The surface this binder covers is broad and rich in aromatic side chains. It runs across the strands of a sheet and onto a neighboring helix, with a few charged groups and exposed loop backbone among the greasy patches. It belongs to a DUF4362 domain-containing protein from Brevibacillus, and the chain shown may be only one domain of it. The binder is a 69-residue miniprotein. All structures and binding effects described here come from model predictions, not from experiments.

Target sequence: MSTYTTTHLGLHTWAGTDQVSRLEFNENFAAIDAALGNYRRQIDVTSKDAKGIYTVVNYKRGDGTLYMKSTLSGGTSPNYTTDTWRFYDASGATVIKTITWTLTYDTDGNVIDAVPAVS

Starting binder sequence: SDVEYDVDEDGNETFTFTFVDEESGEYFIITLTIDKDGNVSLKLRTKGDQETRQDALFTAYIILELFKQ

Backbone model:
């Protein structure tokens, strides 16, 4: 049985003497799934590049306000090296935080590293 | 979808979050490592289209934010 839970999603974490269970892992997956489902992904269809990559994607809250906007840049499509995330206040109008991800790809085009920089 | 947990002899903890779409075979895997000194690092591996990559990054961000708390 886990000794601790995380503050925001209540994910199970374990002390060194705890017995870890499949139920506790499954509850963590369910909490992460629920958090992801709080936001609706909306592609900006006008951002499609010549190779079919949408460089702007919005994530909206349940009430339709803009939570975060992802903008791809740098490198060469489809393997853009920068993903800039702008987070918006509760109204969806004002940027309150920016995260810039630097992305690394393998030879098959899979992301194998992502380094964030908060500003 | 699965979470695996491991701790090595030196106390380094590893959480592996696996998300698979069985119909398409697309997936992403997030590996979170917390070393014995409390340093957090993350590895991300994806196979799939742009949506899968973006979902993977968003999931990784959510997980990182949870562990900073």
């Amino acid at each position: 049985m886990s000794t601790y839970t995380t503050t925001h999603l209540g994910l199970h974490t374990w002390a060194g003497t705890d017995q870890v269970s499949r139920l506790e892992f499954n509850e963590n997956f369910a909490a992460i799934d629920a958090a992801l489902g709080n936001y609706r992904r909306q592609i900006d269809v006008t951002s499609k590049d010549a190779k079919g990559i949408y460089t702007v994607v919005n994530y909206k809250r349940g009430d339709g306000t803009l939570y975060m906007k992802s903008t791809l840049s740098g490198g060469t499509s489809p393997n853009y090296t920068t993903d800039t995330w702008r987070f918006y206040d509760a109204s969806g109008a004002t940027v309150i935080k920016t995260i810039t991800w630097t992305l690394t790809y393998d030879t098959d085009g899979n992301v194998i590293d992502a380094v964030p920089a908060v500003s | 979808s699965d979470v695996e947990y491991d701790v090595d002899e030196d106390g380094n903890e590893t959480f592996t979050f696996t998300f698979v779409d069985e119909e398409s075979g697309e997936y992403f895997i997030i590996t979170l490592t917390i070393d014995k000194d409390g340093n957090v690092s993350l590895k991300l591996r994806t196979k799939g289209d742009q949506e899968t990559r973006q979902d993977a990054l968003f999931t990784a961000y959510i997980i990182l934010e949870l562990f900073k708390q």

In the starting pose, the binder's helix lies over the target's sheet. Its Leu57, Phe58 and Tyr61 meet a target cluster that includes Tyr67, Trp85, Phe87 and Trp101, while its Gln54 hydrogen-bonds to the target's Arg41. The binder's strand 4 pairs with the target strand around Val111, and its first strands reach Phe25 and Phe29 on the target helix. This design is the first incumbent, and each round is compared with the incumbent of the moment.

## Round 1: positions 51, 55 and 66

The substitutions are p.Glu51Phe, p.Asp55Glu and p.Leu66Val, all on the binder's helix. Glu51 packs against the target's Arg41, Asp55 only grazes that arginine, and Leu66 covers the target's His8, Leu9 and Leu11.

The variant is predicted to bind about as well as the incumbent, which stays. Phe51 now reaches Arg41, Ile43 and Tyr54, and Glu55 forms a salt bridge with Arg41. Val66 loses His8, and the binder's Arg53 loses its hydrogen bond to the backbone of Pro78. These gains and losses may offset one another.

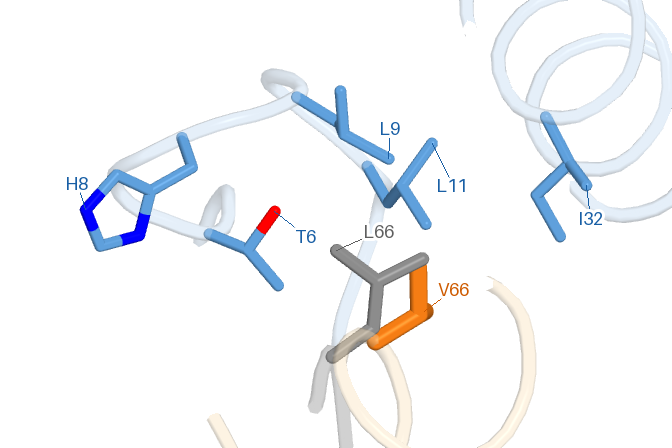
p.Leu66Val near the target's His8, Leu9 and Leu11, with the old side chain in gray, the new one in orange and the target's residues in blue. Dashes in these pictures mark polar contacts in a single prediction; the description keeps to bonds found in a majority of the models.

## Round 2: positions 5, 51 and 54

Here p.Tyr5Leu, p.Glu51Met and p.Gln54Asp come together. Tyr5, on the binder's first strand, packs on the target's Phe25. Glu51 lies on Arg41, and Gln54 hydrogen-bonds to Arg41 while touching Val57.

The triple variant is predicted to bind far more weakly, so the incumbent stays. The model gives no reliable placement for the new side chains, and nothing separates the three effects.

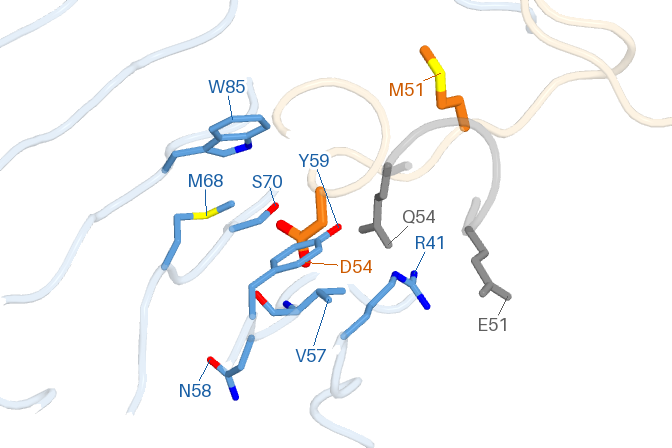
p.Gln54Asp and p.Glu51Met, laid onto the earlier design's pose, near the target's Arg41, Val57 and Tyr59.

## Round 3: position 3

The single substitution is p.Val3Pro, on the binder's first strand, where Val3 packs on the target's Phe25 and Phe29.

The change is predicted to leave binding about level, and the incumbent is kept. Pro3 touches the same two phenylalanines, probably because it is also small and nonpolar. Ser1 loses Phe29 and the binder's Phe17 loses the target's Ile32, with little apparent cost.

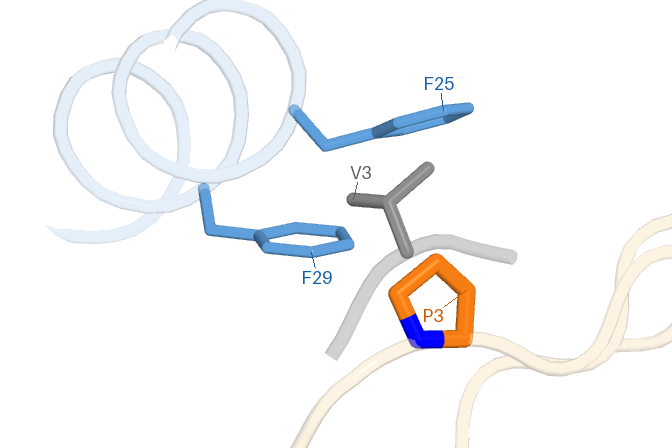
p.Val3Pro beside the target's Phe25 and Phe29.

## Round 4: position 2

Next is p.Asp2Val. Asp2 sits near the start of the binder and packs on the target's Phe29.

Predicted binding is again much the same, and the incumbent remains. Val2 still packs on Phe29, while the binder's Ile63 lets go of the target's Ile32. Exchanging a charge for a nonpolar group seems to matter little at this spot.

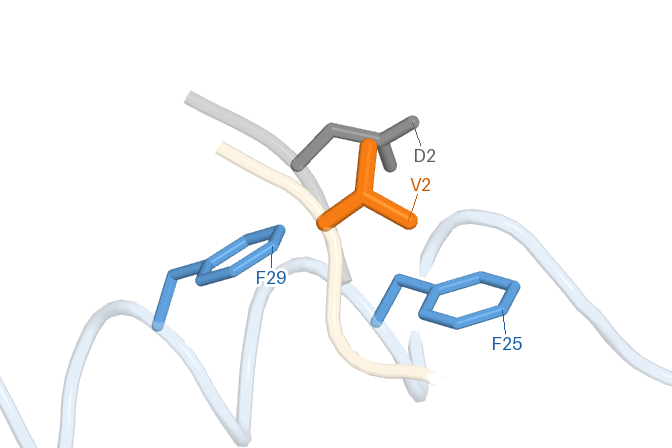
p.Asp2Val beside the target's Phe25 and Phe29.

## Round 5: position 50

The substitution is p.Gln50Asp, at the start of the binder's helix. Gln50 packs on the target's Tyr54 and hydrogen-bonds to its backbone.

This variant is predicted to bind about equally well, so the incumbent holds. Asp50 makes only slight contact with Arg41 and Tyr54, and the whole pose moves. Arg53 gives up the backbone of Pro78 but gains a salt bridge with the target's Asp83, which may help compensate.

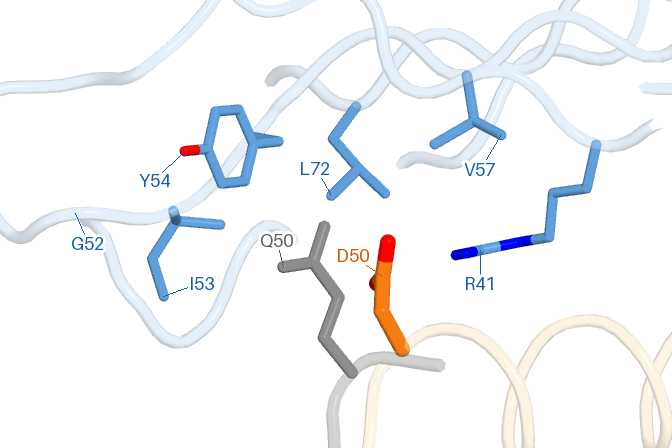
p.Gln50Asp near the target's Arg41, Ile53 and Tyr54.

## Round 6: position 46

The substitution is p.Thr46Val, on the binder's strand 4. Thr46 packs on the target's Val111 and pairs with it backbone to backbone, and its side chain adds a hydrogen bond to Val111's backbone.

The variant is predicted to bind far more tightly and becomes the incumbent. Val46 keeps the backbone pairing and the packing but gives up the side-chain hydrogen bond. A likely reason is that a purely nonpolar side chain suits Val111 better. Nearby, Lys47 now packs on Asn110 and Gln50 on Leu72, though Gln50 loses its hydrogen bond to Tyr54.

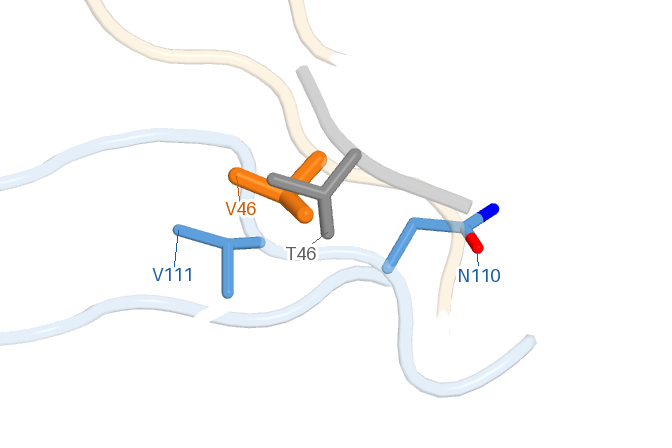
p.Thr46Val against the target's Asn110 and Val111.

## Round 7: position 17

Now p.Phe17Asp is placed on strand 2, where Phe17 packs on the target's Phe29 and Ile32.

It is predicted to bind far more weakly, and the incumbent stays. Asp17 still touches Phe29 but not Ile32, and the pose shifts, costing Tyr5 its contact with Phe25. A new salt bridge between the binder's Arg45 and the target's Asp106 does not rescue the prediction. Most likely, a negative charge is a poor partner for this nonpolar patch.

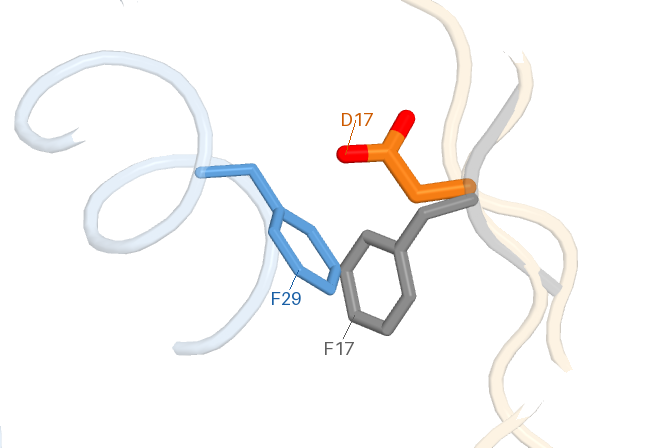
p.Phe17Asp beside the target's Phe29, with the old binder laid onto the new pose.

## Round 8: positions 45, 46 and 57

This round combines p.Arg45Val, p.Val46Gln and p.Leu57Ile. Arg45 brushes the target's Val111 and Ile112, Val46 pairs with and packs on Val111, and Leu57, on the helix, packs on Asp83, Trp85 and Trp101.

Predicted binding is far worse, leaving the incumbent in place. The new side chains have no dependable modelled positions. Polar Gln46 may suit Val111 poorly, but the three changes cannot be told apart.

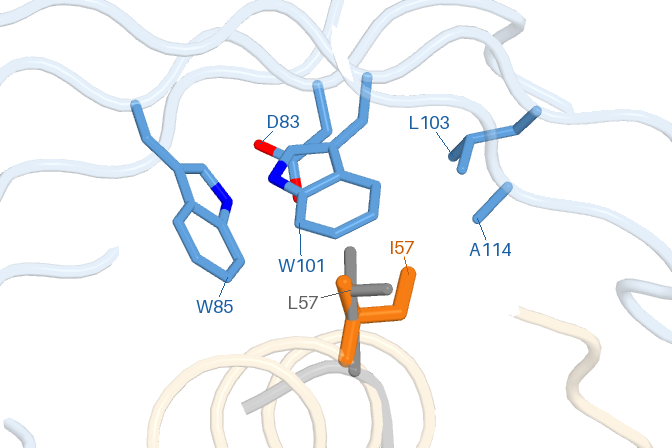
p.Leu57Ile near the target's Asp83, Trp85 and Trp101.

## Round 9: positions 44, 51 and 53

The set is p.Leu44Ile, p.Glu51Ala and p.Arg53Met. Leu44, on strand 4, has a backbone hydrogen bond with the target's Asp113 and packs on Ala114. Glu51 packs on Arg41. Arg53 hydrogen-bonds to the backbones of Pro78 and Gly109 and to Asn79, and packs on Tyr105 and Val111.

The trio is predicted to bind far more weakly than the incumbent, which is retained. Ile44 has only light contacts, Ala51 makes a backbone hydrogen bond to Arg41, and Met53 packs on Leu103 and Val111. Methionine cannot replace arginine's hydrogen bonds, a plausible part of the loss, but the shares remain unknown.

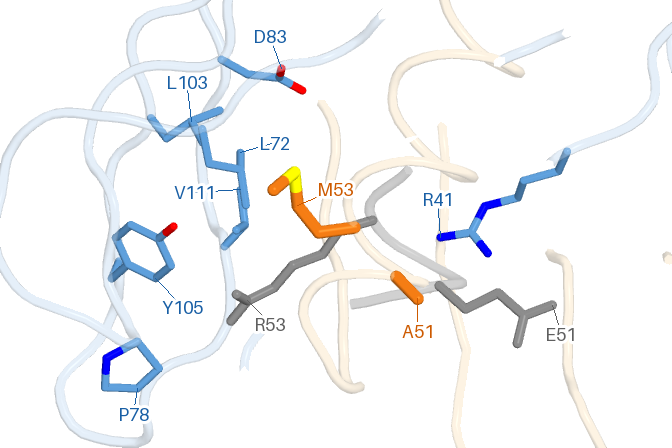
p.Arg53Met and p.Glu51Ala near the target's Arg41, Pro78, Tyr105 and Val111.

## Round 10: positions 50, 55 and 61

Three helix substitutions arrive together: p.Gln50Met, p.Asp55Asn and p.Tyr61Arg. Gln50 packs on the target's Ile53 and Leu72, and Asp55 lightly touches Arg41. Tyr61 packs on Trp85, Phe87 and Ile99 and hydrogen-bonds to Lys97.

This variant is predicted to bind far worse, and the incumbent stands. The new contacts cannot be read with confidence. Arg61 would bring positive charge near Lys97 in place of an aromatic ring, a possible contributor that this round does not isolate.

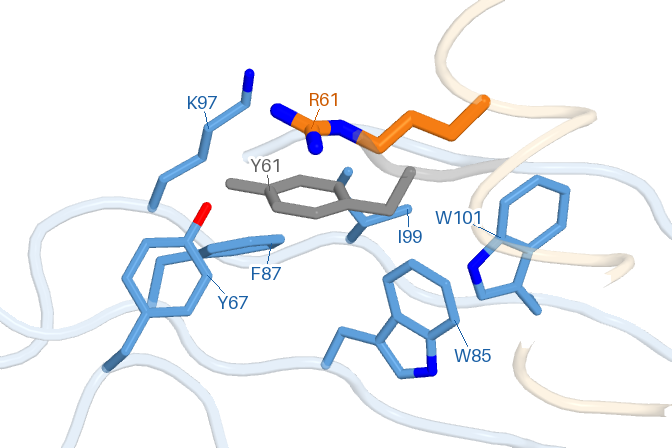
p.Tyr61Arg near the target's Trp85, Phe87, Lys97 and Ile99.

## Round 11: positions 3, 54 and 58

The substitutions are p.Val3Ala, p.Gln54Ile and p.Phe58Arg. Val3 packs on Phe25 and Phe29, and Gln54 on Val57. Phe58 fills a target pocket lined by Leu36, Tyr39, Tyr59, Tyr67, Met68 and Trp85.

Together they are predicted to bind far more weakly, so the incumbent is unchanged. Ala3 merely grazes Arg22 and Asn26, while Ile54 packs on Val57 and Tyr59. Arg58 keeps Leu36, Tyr59 and Trp85 and hydrogen-bonds to Leu36's backbone, but it lies close to Arg41. That like charge may hurt, though the shifted pose and the other two changes blur the cause.

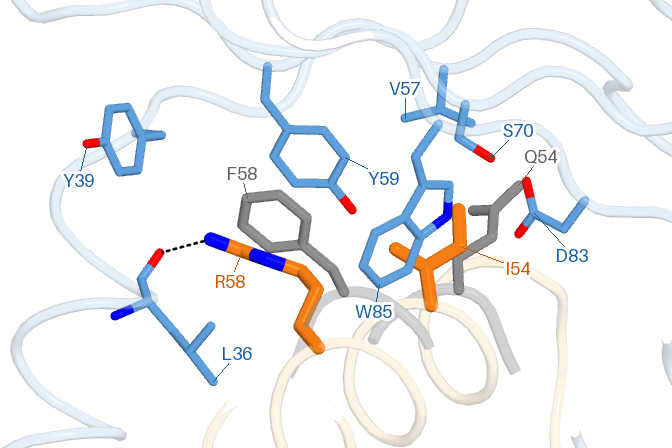
p.Phe58Arg and p.Gln54Ile near the target's Leu36, Val57, Tyr59 and Trp85.

## Round 12: positions 1, 17 and 53

This round pairs p.Ser1Val and p.Phe17Met with p.Arg53Tyr. Ser1 packs on Phe29, Phe17 on Phe29 and Ile32, and Arg53 holds the backbones of Pro78 and Gly109 as well as Asn79.

The result is predicted to bind worse, and the incumbent stays. Val1 and Met17 both touch Phe29, but Met17 misses Ile32. Tyr53 hydrogen-bonds to Asp83 and packs on Leu103 and Val111. Losing arginine's several hydrogen bonds may matter, though the pose also shifts and no single change can be blamed.

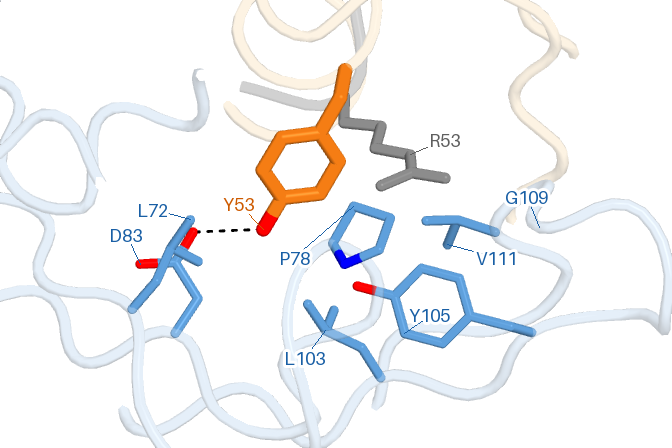
p.Arg53Tyr near the target's Pro78, Asp83, Leu103 and Gly109.

## Round 13: position 62

The substitution is p.Ile62Lys, on the binder's helix, where Ile62 packs on the target's Leu36.

It is predicted to bind more weakly, and the incumbent is kept. Lys62 packs on Ile32 instead, and the pose moves: Tyr5 loses Phe25 and Phe17 loses Ile32, while Asp2 gains a salt bridge with the target's Arg22. A charged side chain probably fits these nonpolar surroundings less well.

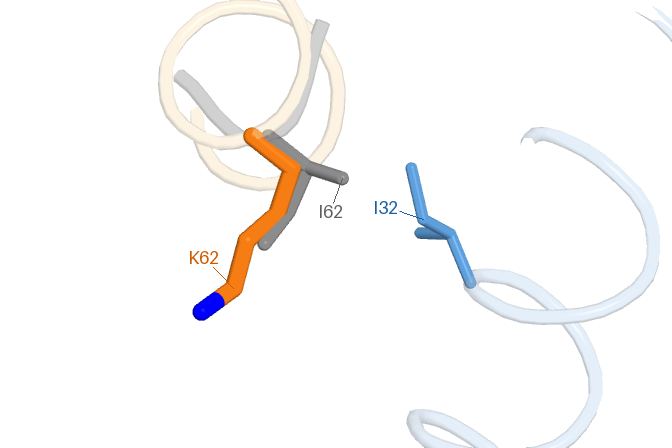
p.Ile62Lys near the target's Ile32, with the old binder laid onto the new pose.

## Round 14: position 2

Position 2 returns with p.Asp2Glu. In the current incumbent, Asp2 has only slight contact with Phe29.

Predicted binding is essentially unchanged, and so is the incumbent. Glu2 keeps the negative charge and the same faint contact, which fits the flat result. The binder's Gln69 also picks up the target's Thr6.

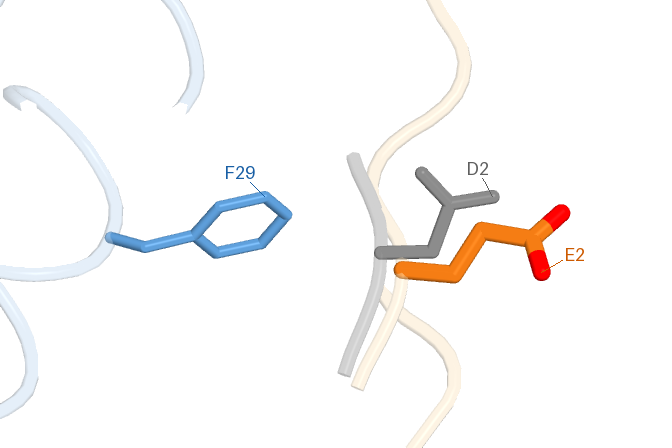
p.Asp2Glu beside the target's Phe29.

## Round 15: position 69

At the binder's tail end, p.Gln69Ser replaces a residue that lightly touches the target's His8.

The two designs are predicted to bind about equally, and the incumbent stays. Ser69 packs on His8 and hydrogen-bonds to it, yet this firmer contact brings no clear predicted gain. The contacts do not say why.

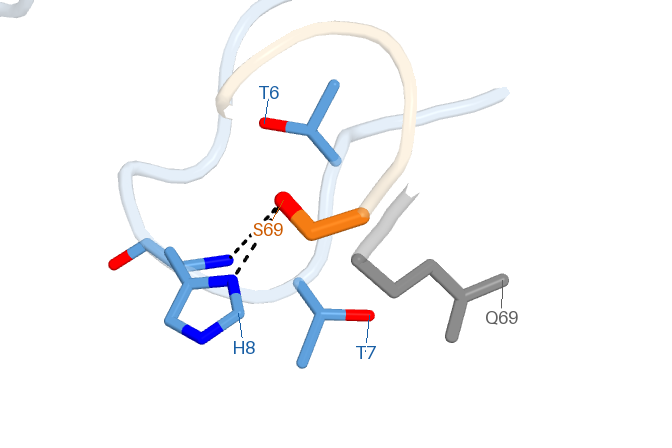
p.Gln69Ser near the target's Thr6 and His8.

## Round 16: positions 45, 54 and 55

The substitutions are p.Arg45Phe, p.Gln54Arg and p.Asp55Glu. Arg45 brushes Val111 and Ile112, Gln54 packs on Val57, and Asp55 barely meets Arg41.

The variant is predicted to bind better and becomes the incumbent. Phe45 packs on Asn110 and Ile112. Arg54 hydrogen-bonds to the backbones of Tyr54 and Thr55 and to Ser70, and packs on Val57 and Leu72. Glu55 has no steady contact with the target. The new contacts at 45 and 54 probably help, but their shares are not separated.

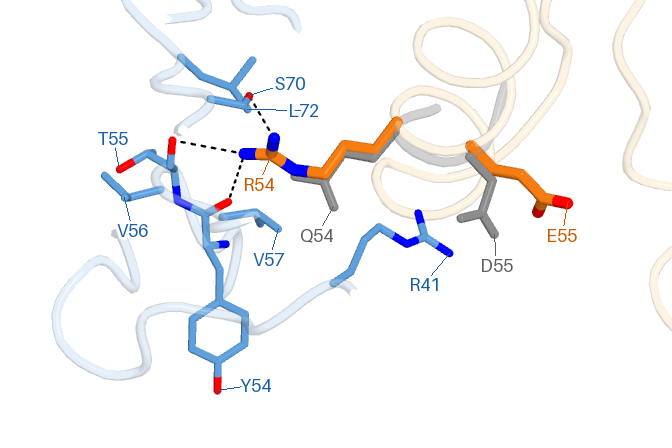
p.Gln54Arg and p.Asp55Glu near the target's Arg41, Tyr54, Thr55 and Ser70.

## Round 17: positions 1, 6 and 7

The trio is p.Ser1Leu, p.Asp6Glu and p.Val7Lys. Ser1 packs on Phe29, while Asp6 and Val7 have no steady contact with the target.

This version is predicted to bind worse, so the incumbent remains. Leu1 still packs on Phe29, and Glu6 and Lys7 stay clear of the target. Tyr5 regains Phe25 and Ile63 regains Ile32, so the contacts do not explain the decline.

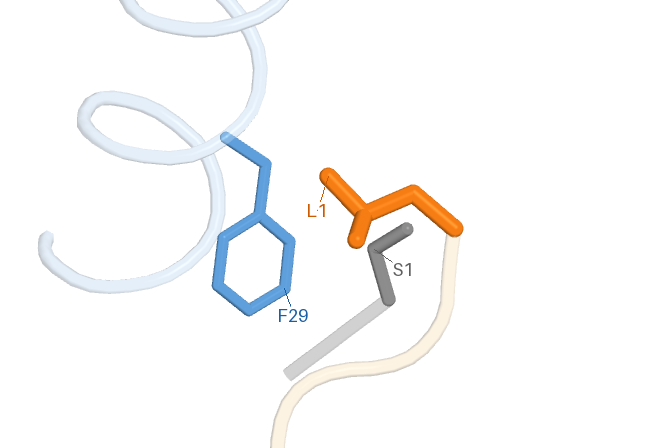
p.Ser1Leu, from the triple variant, beside the target's Phe29.

## Round 18: position 1

Now p.Ser1Leu is tried alone, replacing the serine that packs on Phe29.

Alone, too, it is predicted to bind more weakly, and the incumbent keeps its place. Leu1 touches the same phenylalanine, so the larger nonpolar side chain brings no visible new partner. The contacts leave the drop unexplained.

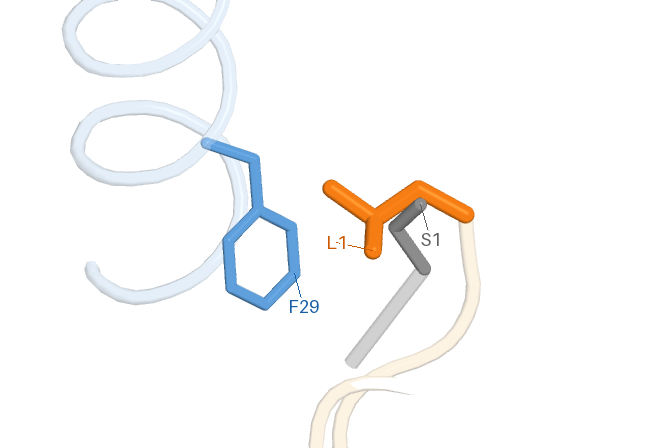
p.Ser1Leu as a single substitution beside the target's Phe29.

## The final design

The best design overall is the incumbent from round 16, carrying p.Arg45Phe, p.Thr46Val, p.Gln54Arg and p.Asp55Glu. It is predicted to bind far more tightly than the starting design.

Final binder sequence: SDVEYDVDEDGNETFTFTFVDEESGEYFIITLTIDKDGNVSLKLFVKGDQETRREALFTAYIILELFKQ

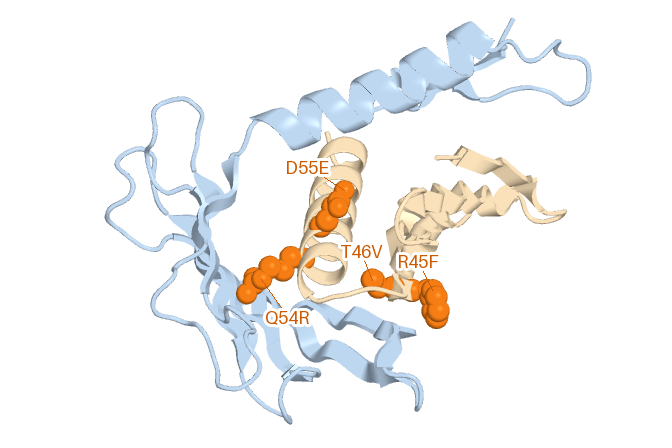
The whole final complex, with the target in pale blue, the binder in pale orange and the side chains that differ from the start as orange spheres.

## What this target wants from a binder

The predictions favor a nonpolar, strand-pairing residue at binder position 46, against the target's Val111. Valine there is the clearest single gain. Beside it, phenylalanine at 45 and arginine at 54 arrive together in a better design. They suggest an aromatic side chain near Ile112 and a long, hydrogen-bonding one near Tyr54, Thr55 and Ser70.

On the helix, the predictions favor keeping Leu57, Phe58 and Tyr61 over the target's aromatic cluster, and Arg53 over the backbones of Pro78 and Gly109. Every replacement tried at these positions belongs to a weaker variant, but always alongside other changes, so the support is indirect.

Charge is best kept out of the nonpolar patches: aspartate at 17 and lysine at 62 are each predicted to weaken binding on their own. Positive charge near Arg41 or Lys97 also looks risky, though less certainly. Position 1 favors serine over leucine, for reasons the contacts do not show. Positions 2 and 69 tolerate the changes tried, and position 3 accepts proline, so they offer little predicted leverage.